Designing a minibinder against a PanM family protein

A phenylalanine on one of the target's strands is the landmark of this site, with leucine and valine side chains nearby and arginines along the rim. The target is a PanM family protein from Gammaproteobacteria, possibly a single domain of it, and the binder is a helical miniprotein of 71 residues.

Target: MVKANAKTLEEQPSWLVDLHKIYTEGFVASPASFPASFENAPDFIDETLMQPNCWFAGALFNDHLLGAVLVTETANSWQLSCLNVRKVTQRRGVATRLLTLLAAQAEENSLPLCITKVENNAAVEALVGKLATIINQ

Starting binder: MTLDEKIDYMFEIGMPDFEEFSDEELARFLSVLAEIINAEEPEDIEDFEEIKELAQEAYESAKAIYDAQNN

Here is the predicted structure of the unmutated complex.
């Protein structure tokens, strides 16, 4: 798992290309899962990277990010949203692996994970129930 | 292993840092990657060409590490 913010993406610009692939596919598949103010993946990514309390947690395979989740840091928690996995790797455990590693890092920082939306995937929902507080909206 | 199981194995094993693998783990990983690379294209796996590209790149990276440890 890697932390992708403005600084790390300057050092590893290929991960920015991967984030564009991940979220372009996500916008095509489920545009309603993104804030309505964003028209496309580039706008979503650019705005996120301007926020100092926001970063992407990325699932790394070799030198490629194949999945990502938006982490918003608050004083009391890491809040997760926009969990997306490349179509080529969907339902092959990428999301589960990413959340497991992210939960371990949040625990090292003594911060709970909070998630606002859970995908209809029994394995992911079960993992989220063990690792994070689900905030229904 | 079925082709789907090999692909699942590739993503499960390939997300850890290859530099931490033992020689046996690298050899097994390389073997599974080679089987994916050389597989006949299945009808029921969408985007298999991209999966092969990912496997080929991972093979090249893991092979370089394996050769450095054994040569």
């Amino acid at each position: 798992m890697v932390k992708a913010n403005a600084k790390t993406l300057e050092e590893q610009p290929s991960w920015l290309v991967d984030l564009h692939k991940i979220y372009t596919e996500g916008f095509v598949a489920s545009p309603a899962s993104f804030p309505a103010s964003f028209e496309n993946a580039p706008d979503f990514i650019d705005e996120t990277l301007m926020q100092p309390n926001c970063w992407f947690a990325g699932a790394l395979f070799n030198d490629h990010l194949l999945g990502a989740v938006l982490v918003t840091e608050t004083a009391n928690s890491w809040q997760l949203s926009c969990l997306n996995v490349r179509k080529v790797t969907q339902r092959r455990g990428v999301a589960t692996r990413l959340l497991t590693l992210l939960a371990a890092q949040a625990e090292e920082n003594s911060l709970p994970l909070c998630i606002t939306k859970v995908e209809n995937n029994a394995a992911v929902e079960a993992l989220v129930g063990k690792l994070a507080t689900i905030i229904n909206q | 292993m079925t082709l789907d199981e090999k692909i699942d194995y590739m993503f499960e094993i390939g997300m850890p840092d290859f530099e931490e693998f033992s020689d046996e783990e690298l050899a097994r990983f390389l073997s599974v990657l080679a089987e994916i690379i050389n597989a006949e294209e299945p009808e029921d796996i969408e985007d298999f060409e991209e999966i092969k590209e990912l496997a080929q790149e991972a093979y090249e990276s893991a092979k370089a590490i394996y050769d450095a440890q054994n040569n």

Every structure and outcome here comes from computational prediction, and none from measurement.

At the start, the binder's first helix lays Met10 and Phe11 against that landmark, the target's Phe61, while Asp4 and Asp8 pair with the target's Arg92. The binder's third helix runs past the target's Val88, His64 and Asn62. All mutations are in the binder, and each variant is compared with its parent, the best design up to that point.

Variant 1. With glutamine in place of Leu54 and proline in place of Glu57, the binder is predicted to bind worse. Leu54 rests on the target's Phe61 and His64, whereas the polar glutamine only grazes Phe61 and Leu66. Proline keeps the backbone hydrogen bond to the target's Asn62 but gives up the bond to His64, and may strain the helix. Either mutation could be responsible, and neither is kept.

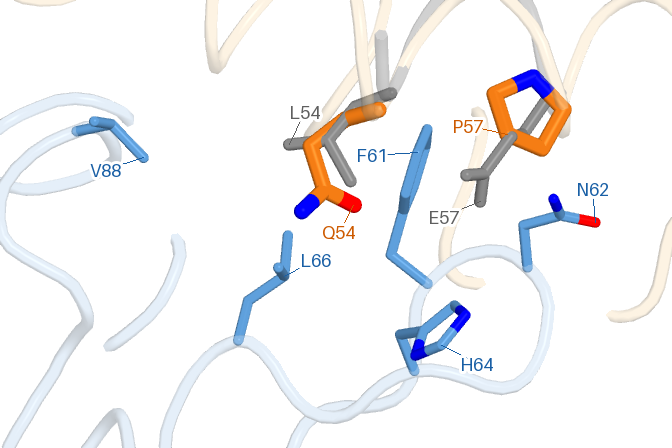
Glutamine in place of Leu54 and proline in place of Glu57 near the target's Phe61, Asn62 and His64, with old side chains gray, new ones orange and target residues blue. These views use one predicted model apiece and draw its polar contacts as dashes; some don't hold up in repeat predictions, and the text doesn't count them.

Variant 2. Glutamine in place of Met15, together with serine in place of Leu54, lowers predicted affinity. In the parent, Met15 lies against the target's Val94 and Arg97, and Leu54 helps cover its Phe61. The variant cannot be placed reliably on the target, plausibly because two greasy side chains become polar at once. The parent stays.

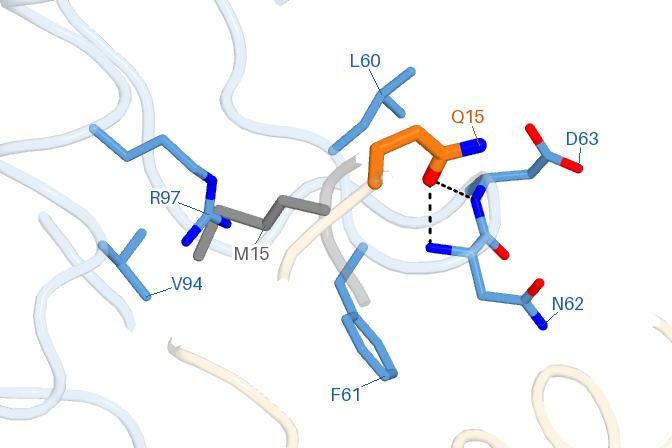
Glutamine in place of Met15, with the target's Phe61, Val94 and Arg97.

Variant 3. Aspartate in place of Ile7 scores below the parent and is dropped. Isoleucine leans on the target's Arg92, and aspartate forms a salt bridge with it instead. However, the binder's Asp4 loses its own bridge to that arginine, and Glu57 loses its backbone bond to the target's Asn62. The new acid seems merely to displace an existing partner while sacrificing nonpolar contact.

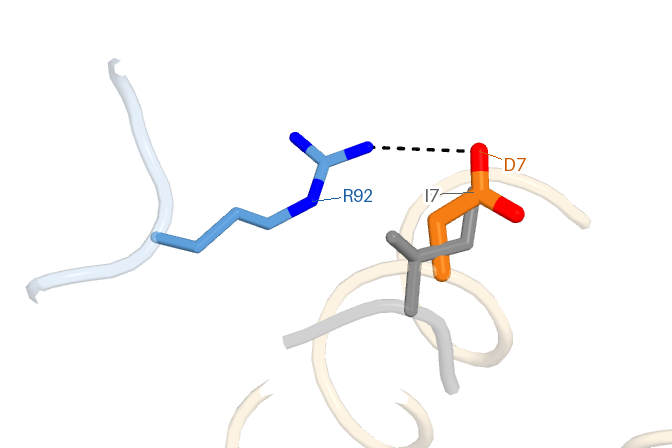
Aspartate in place of Ile7, with the target's Arg92.

Variant 4. Histidine in place of Asp47 leaves predicted affinity about the same. The aspartate in this binder loop touches the target's Val88; histidine also reaches Lys87, and the binder's Leu54 gains contact with Val88. Extra contact need not bring a net benefit, and the parent is unchanged.

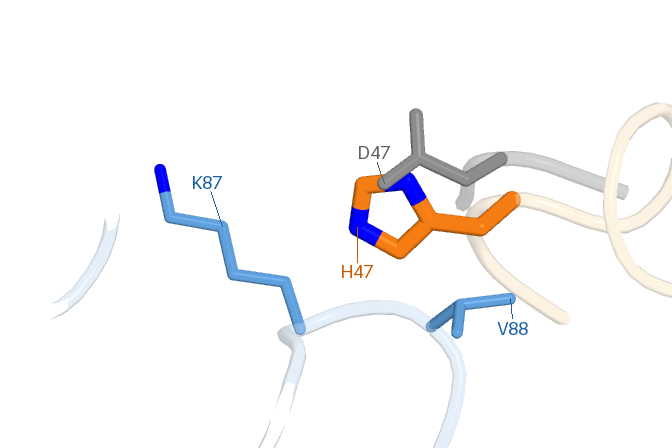
Histidine in place of Asp47, with the target's Lys87 and Val88.

Variant 5. This variant has glutamate in place of Met15, leucine in place of Asp47, tryptophan in place of Glu50 and glycine in place of Leu54. It is expected to be a far weaker binder and is discarded. No dependable pose emerges. Putting a charge beside the target's Val94 and stripping away a side chain that covers its Phe61 are both likely costs, though the four mutations cannot be separated.

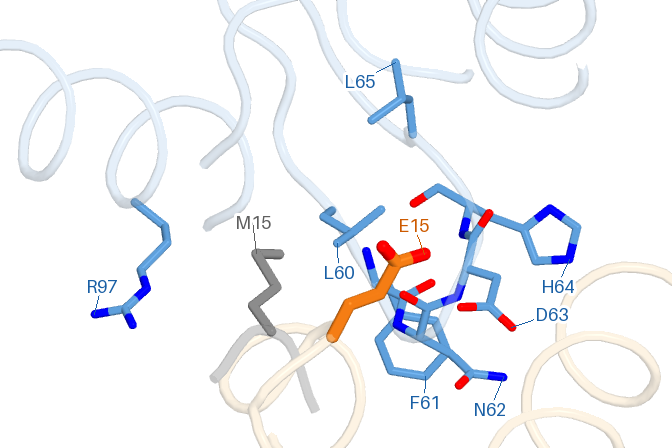
Glutamate in place of Met15, with the variant laid onto the parent's pose near the target's Phe61, Asn62 and Arg97.

Variant 6. Alanine in place of Met10 and phenylalanine in place of Ile51 are predicted to destabilize the complex. Alanine hardly reaches the target's Phe61, which methionine meets directly, while the new phenylalanine sits on the target's Val88 as isoleucine does. Thinner cover over Phe61 is a reasonable suspect, but the bulkier ring may also fit poorly. Neither carries forward.

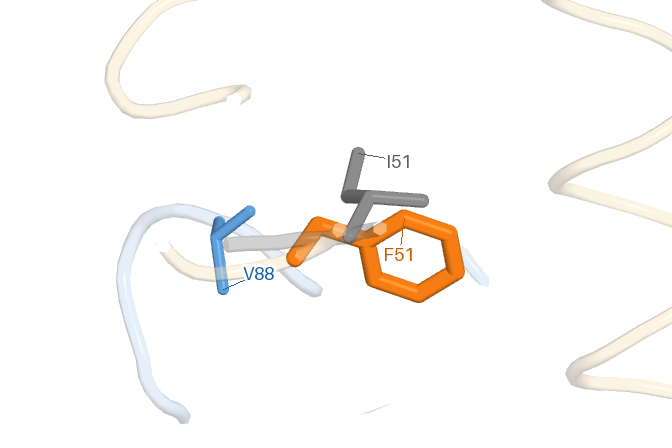
Phenylalanine in place of Ile51, with the target's Val88.

Variant 7. Given threonine in place of Phe11 and glutamate in place of Ile51, the design scores far below the parent. Phe11 normally nestles among the target's Phe61, Leu66, Thr89 and Arg92, a space threonine is probably too small to fill. Glutamate meanwhile would bring a charge against the target's nonpolar Val88. The binding mode becomes uncertain, and the pair is set aside.

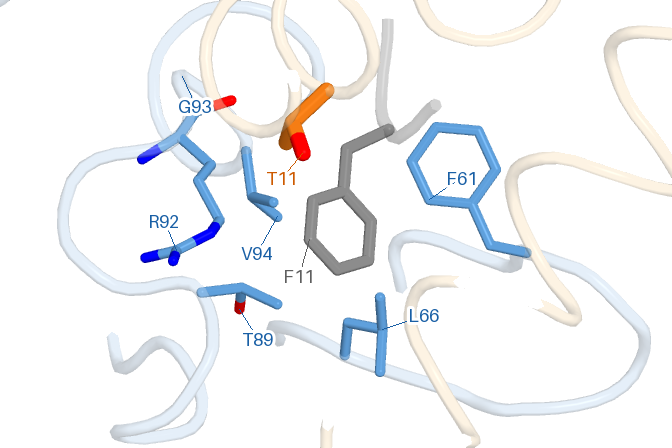
Threonine in place of Phe11, with the target's Phe61, Leu66, Thr89 and Arg92.

Variant 8. Valine in place of Ile7, phenylalanine in place of Leu33, histidine in place of Asp47 and threonine in place of Ser61 together are predicted to bind better. Valine preserves the contact with the target's Arg92, threonine preserves the hydrogen bond to its Asn62, and position 33 has no lasting target contact either way. Histidine again adds the target's Lys87, but was neutral alone. The binder's Leu54 gains Val88, while Met15 loses Val94 and Phe18 loses Asn62. These contacts do not pinpoint the benefit. All four mutations enter the new parent.

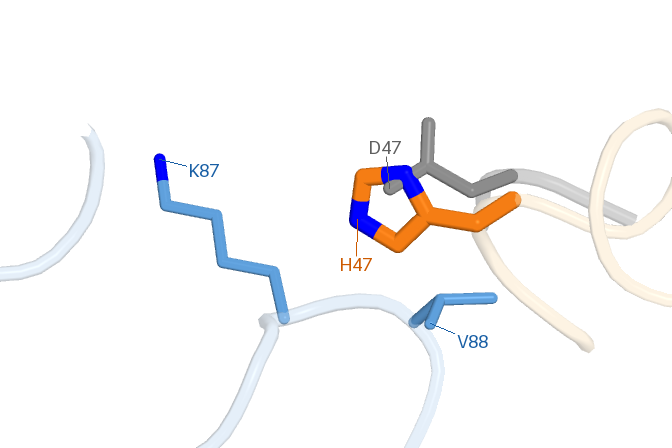
Histidine in place of Asp47, with the target's Lys87 and Val88.

Variant 9. With leucine in place of Ala58, predicted affinity is much lower. Alanine sits against the target's Phe61, and leucine touches both Phe61 and Asn62. Although that looks like more contact, the likely reading is crowding: a methyl group lets the helix approach closely, whereas a branched side chain needs more room. Ala58 stays.

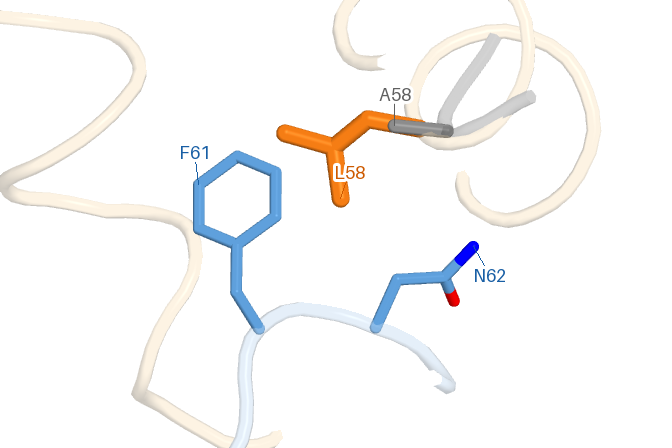
Leucine in place of Ala58, with the target's Phe61 and Asn62.

Variant 10. Leucine in place of Pro16 and methionine in place of Glu50 are predicted to stabilize the complex greatly. Methionine gives up glutamate's salt bridge to the target's Arg86 but stays on Val88, whose hydrocarbon surface may suit it better. Leucine makes no persistent target contact, where proline brushes Asn62. The binder's Phe11 and Met15 both gain the target's Val94, though Leu54 leaves Val88, suggesting that the first helix settles differently. The credit cannot be divided, and this variant becomes the parent.

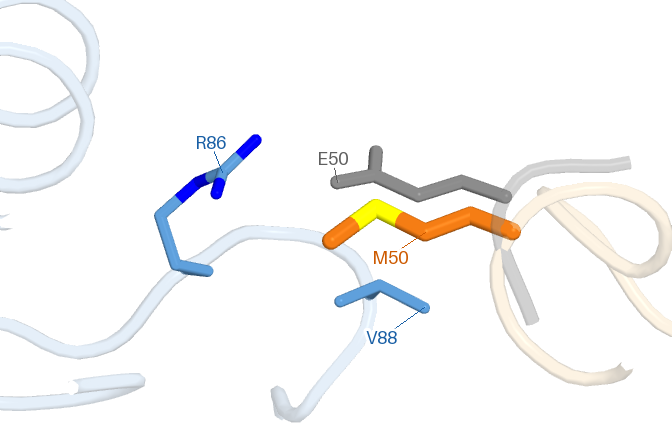
Methionine in place of Glu50, with the target's Arg86 and Val88.

Variant 11. The mutations are alanine in place of Val7, asparagine in place of Asp8, arginine in place of Glu12 and arginine in place of Thr61, and the result is predicted to bind far worse. Its placement is unreliable, so the parent's contacts supply the clues. Asparagine cannot keep Asp8's salt bridge to the target's Arg92, and Arg12 would face the target's Arg97, like charge against like. The contacts of Val7 with Arg92 and Thr61 with Asn62 are also at risk. None is retained.

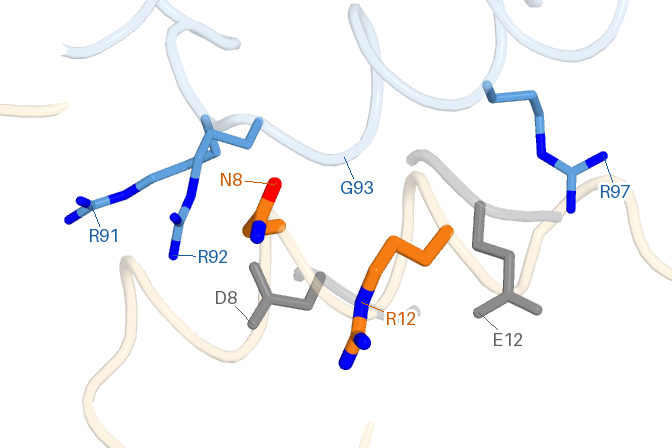
Asparagine in place of Asp8 and arginine in place of Glu12, with the target's Arg91, Arg92 and Arg97.

Variant 12. Glutamate in place of Asp4, methionine in place of Phe11, lysine in place of Gly14 and leucine in place of Ala58 score far below the parent and are rejected. No trustworthy pose is found. Leu58 was already costly alone, so this says little about the others. Still, methionine removes the central ring, and lysine adds bulk where the backbone of Gly14 hydrogen bonds to the backbone of the target's Asn62.

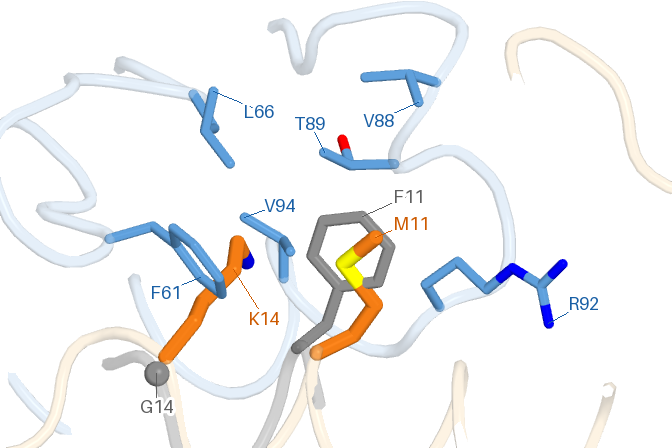
Methionine in place of Phe11 and lysine in place of Gly14, with the variant laid onto the parent's pose near the target's Phe61, Leu66 and Arg92.

Variant 13. Valine in place of Met10 scores level with the parent. Both side chains rest on the target's Phe61, unlike the alanine of variant 6, so a moderate nonpolar group appears sufficient here. Met10 remains.

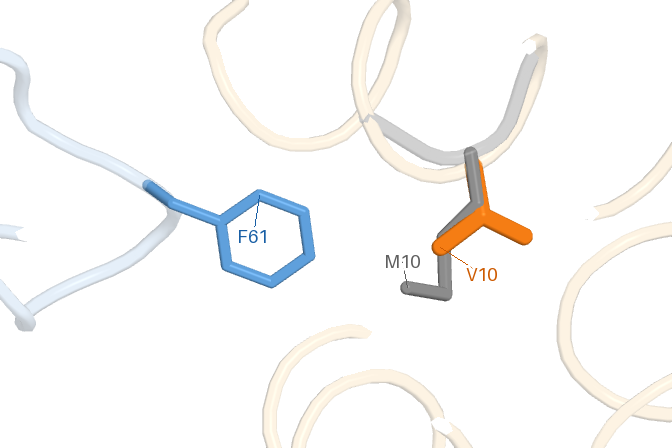
Valine in place of Met10, with the target's Phe61.

Variant 14. A design with glutamine in place of Glu12 and arginine in place of Lys52 is expected to be a weaker binder. Glu12 lies against the target's Arg97, a contact glutamine does not sustain, and the binder's Phe11 slips off the target's Val94. Neither residue at position 52 holds a target contact, so the lost negative charge is the likelier, though unisolated, cause. The parent stands.

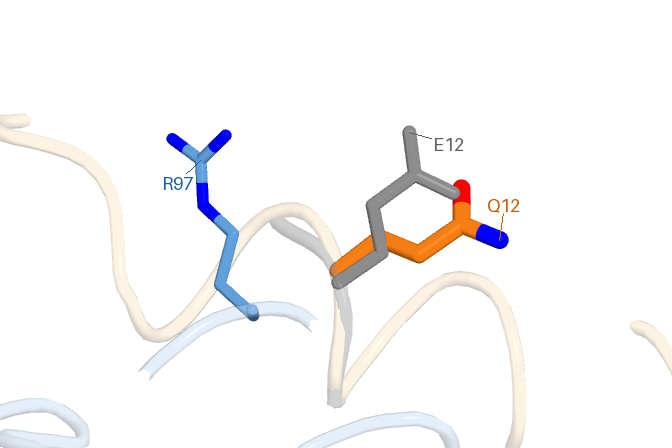
Glutamine in place of Glu12, with the target's Arg97.

Variant 15. With tyrosine in place of Phe11, leucine in place of Glu12, serine in place of Gly14 and proline in place of Glu57, predicted affinity falls sharply. The modelled arrangement is too uncertain to read. Tyrosine would push a hydroxyl into a largely nonpolar pocket, leucine removes the acid beside the target's Arg97, serine may crowd its Asn62, and proline cannot hydrogen bond to its His64. Any of these could contribute, and all are dropped.

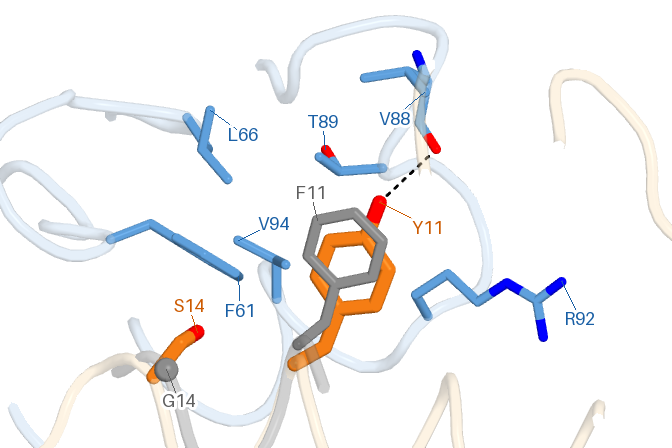
Tyrosine in place of Phe11 and serine in place of Gly14, with the target's Phe61, Leu66, Thr89 and Arg92.

Variant 16. Arginine in place of Leu16 is predicted to bind better, and it is kept. Neither side chain stays in contact with the target. The binder's Phe18 and Ala58 gain the target's Asn62, while Phe11 loses Val94 and Met15 loses Phe61. The effect is presumably indirect, perhaps through the shape of the loop, and the contacts do not settle why.

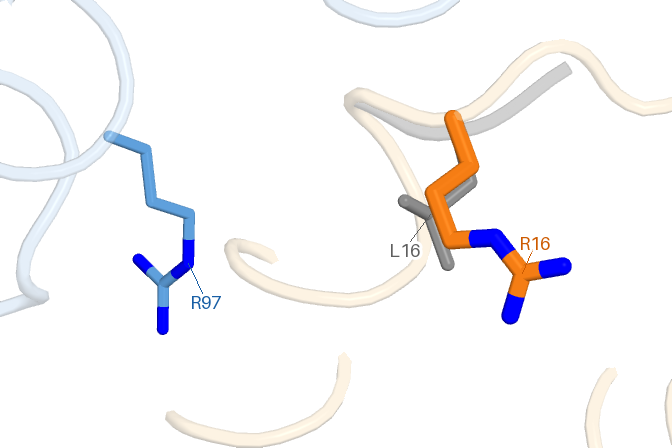
Arginine in place of Leu16, with the target's Arg97.

Variant 16 is the best design overall. It carries Val7, Arg16, Phe33, His47, Met50 and Thr61, has a confidently modelled interface, and is predicted to bind far better than the starting binder.

Final binder: MTLDEKVDYMFEIGMRDFEEFSDEELARFLSVFAEIINAEEPEDIEHFEMIKELAQEAYETAKAIYDAQNN

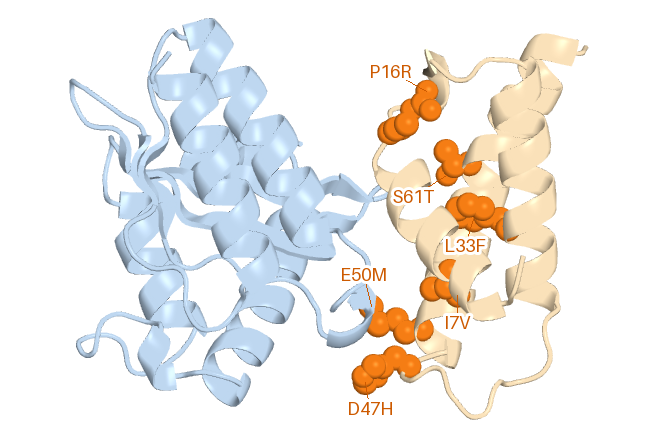
The whole final complex, with the target pale blue, the binder pale orange and side chains that differ from the start as orange spheres.

The predictions favor a nonpolar center around the target's Phe61 and Leu66. The binder supplies phenylalanine at 11, methionine or valine at 10, leucine at 54 and a small alanine at 58. Met15 extends this surface toward the target's Val94, while Met50 and Ile51 cover its Val88. Several of these preferences rest on combined mutations and are therefore tentative.

At the rim, the predictions favor acids at binder positions 4 and 8 for the target's Arg92, with a nonpolar residue at 7, and glutamate at 12, which forms a salt bridge with the target's Arg97 in the final model. The target's Asn62 takes hydrogen bonds from the binder's Gly14, Glu57 and Thr61, with Glu57 also bonding to the target's His64. The changes to avoid, on this computed evidence, are small or polar replacements in the nonpolar center, leucine at 58, a further acid at 7, and removing or reversing the negative charges that face the target's Arg92 and Arg97.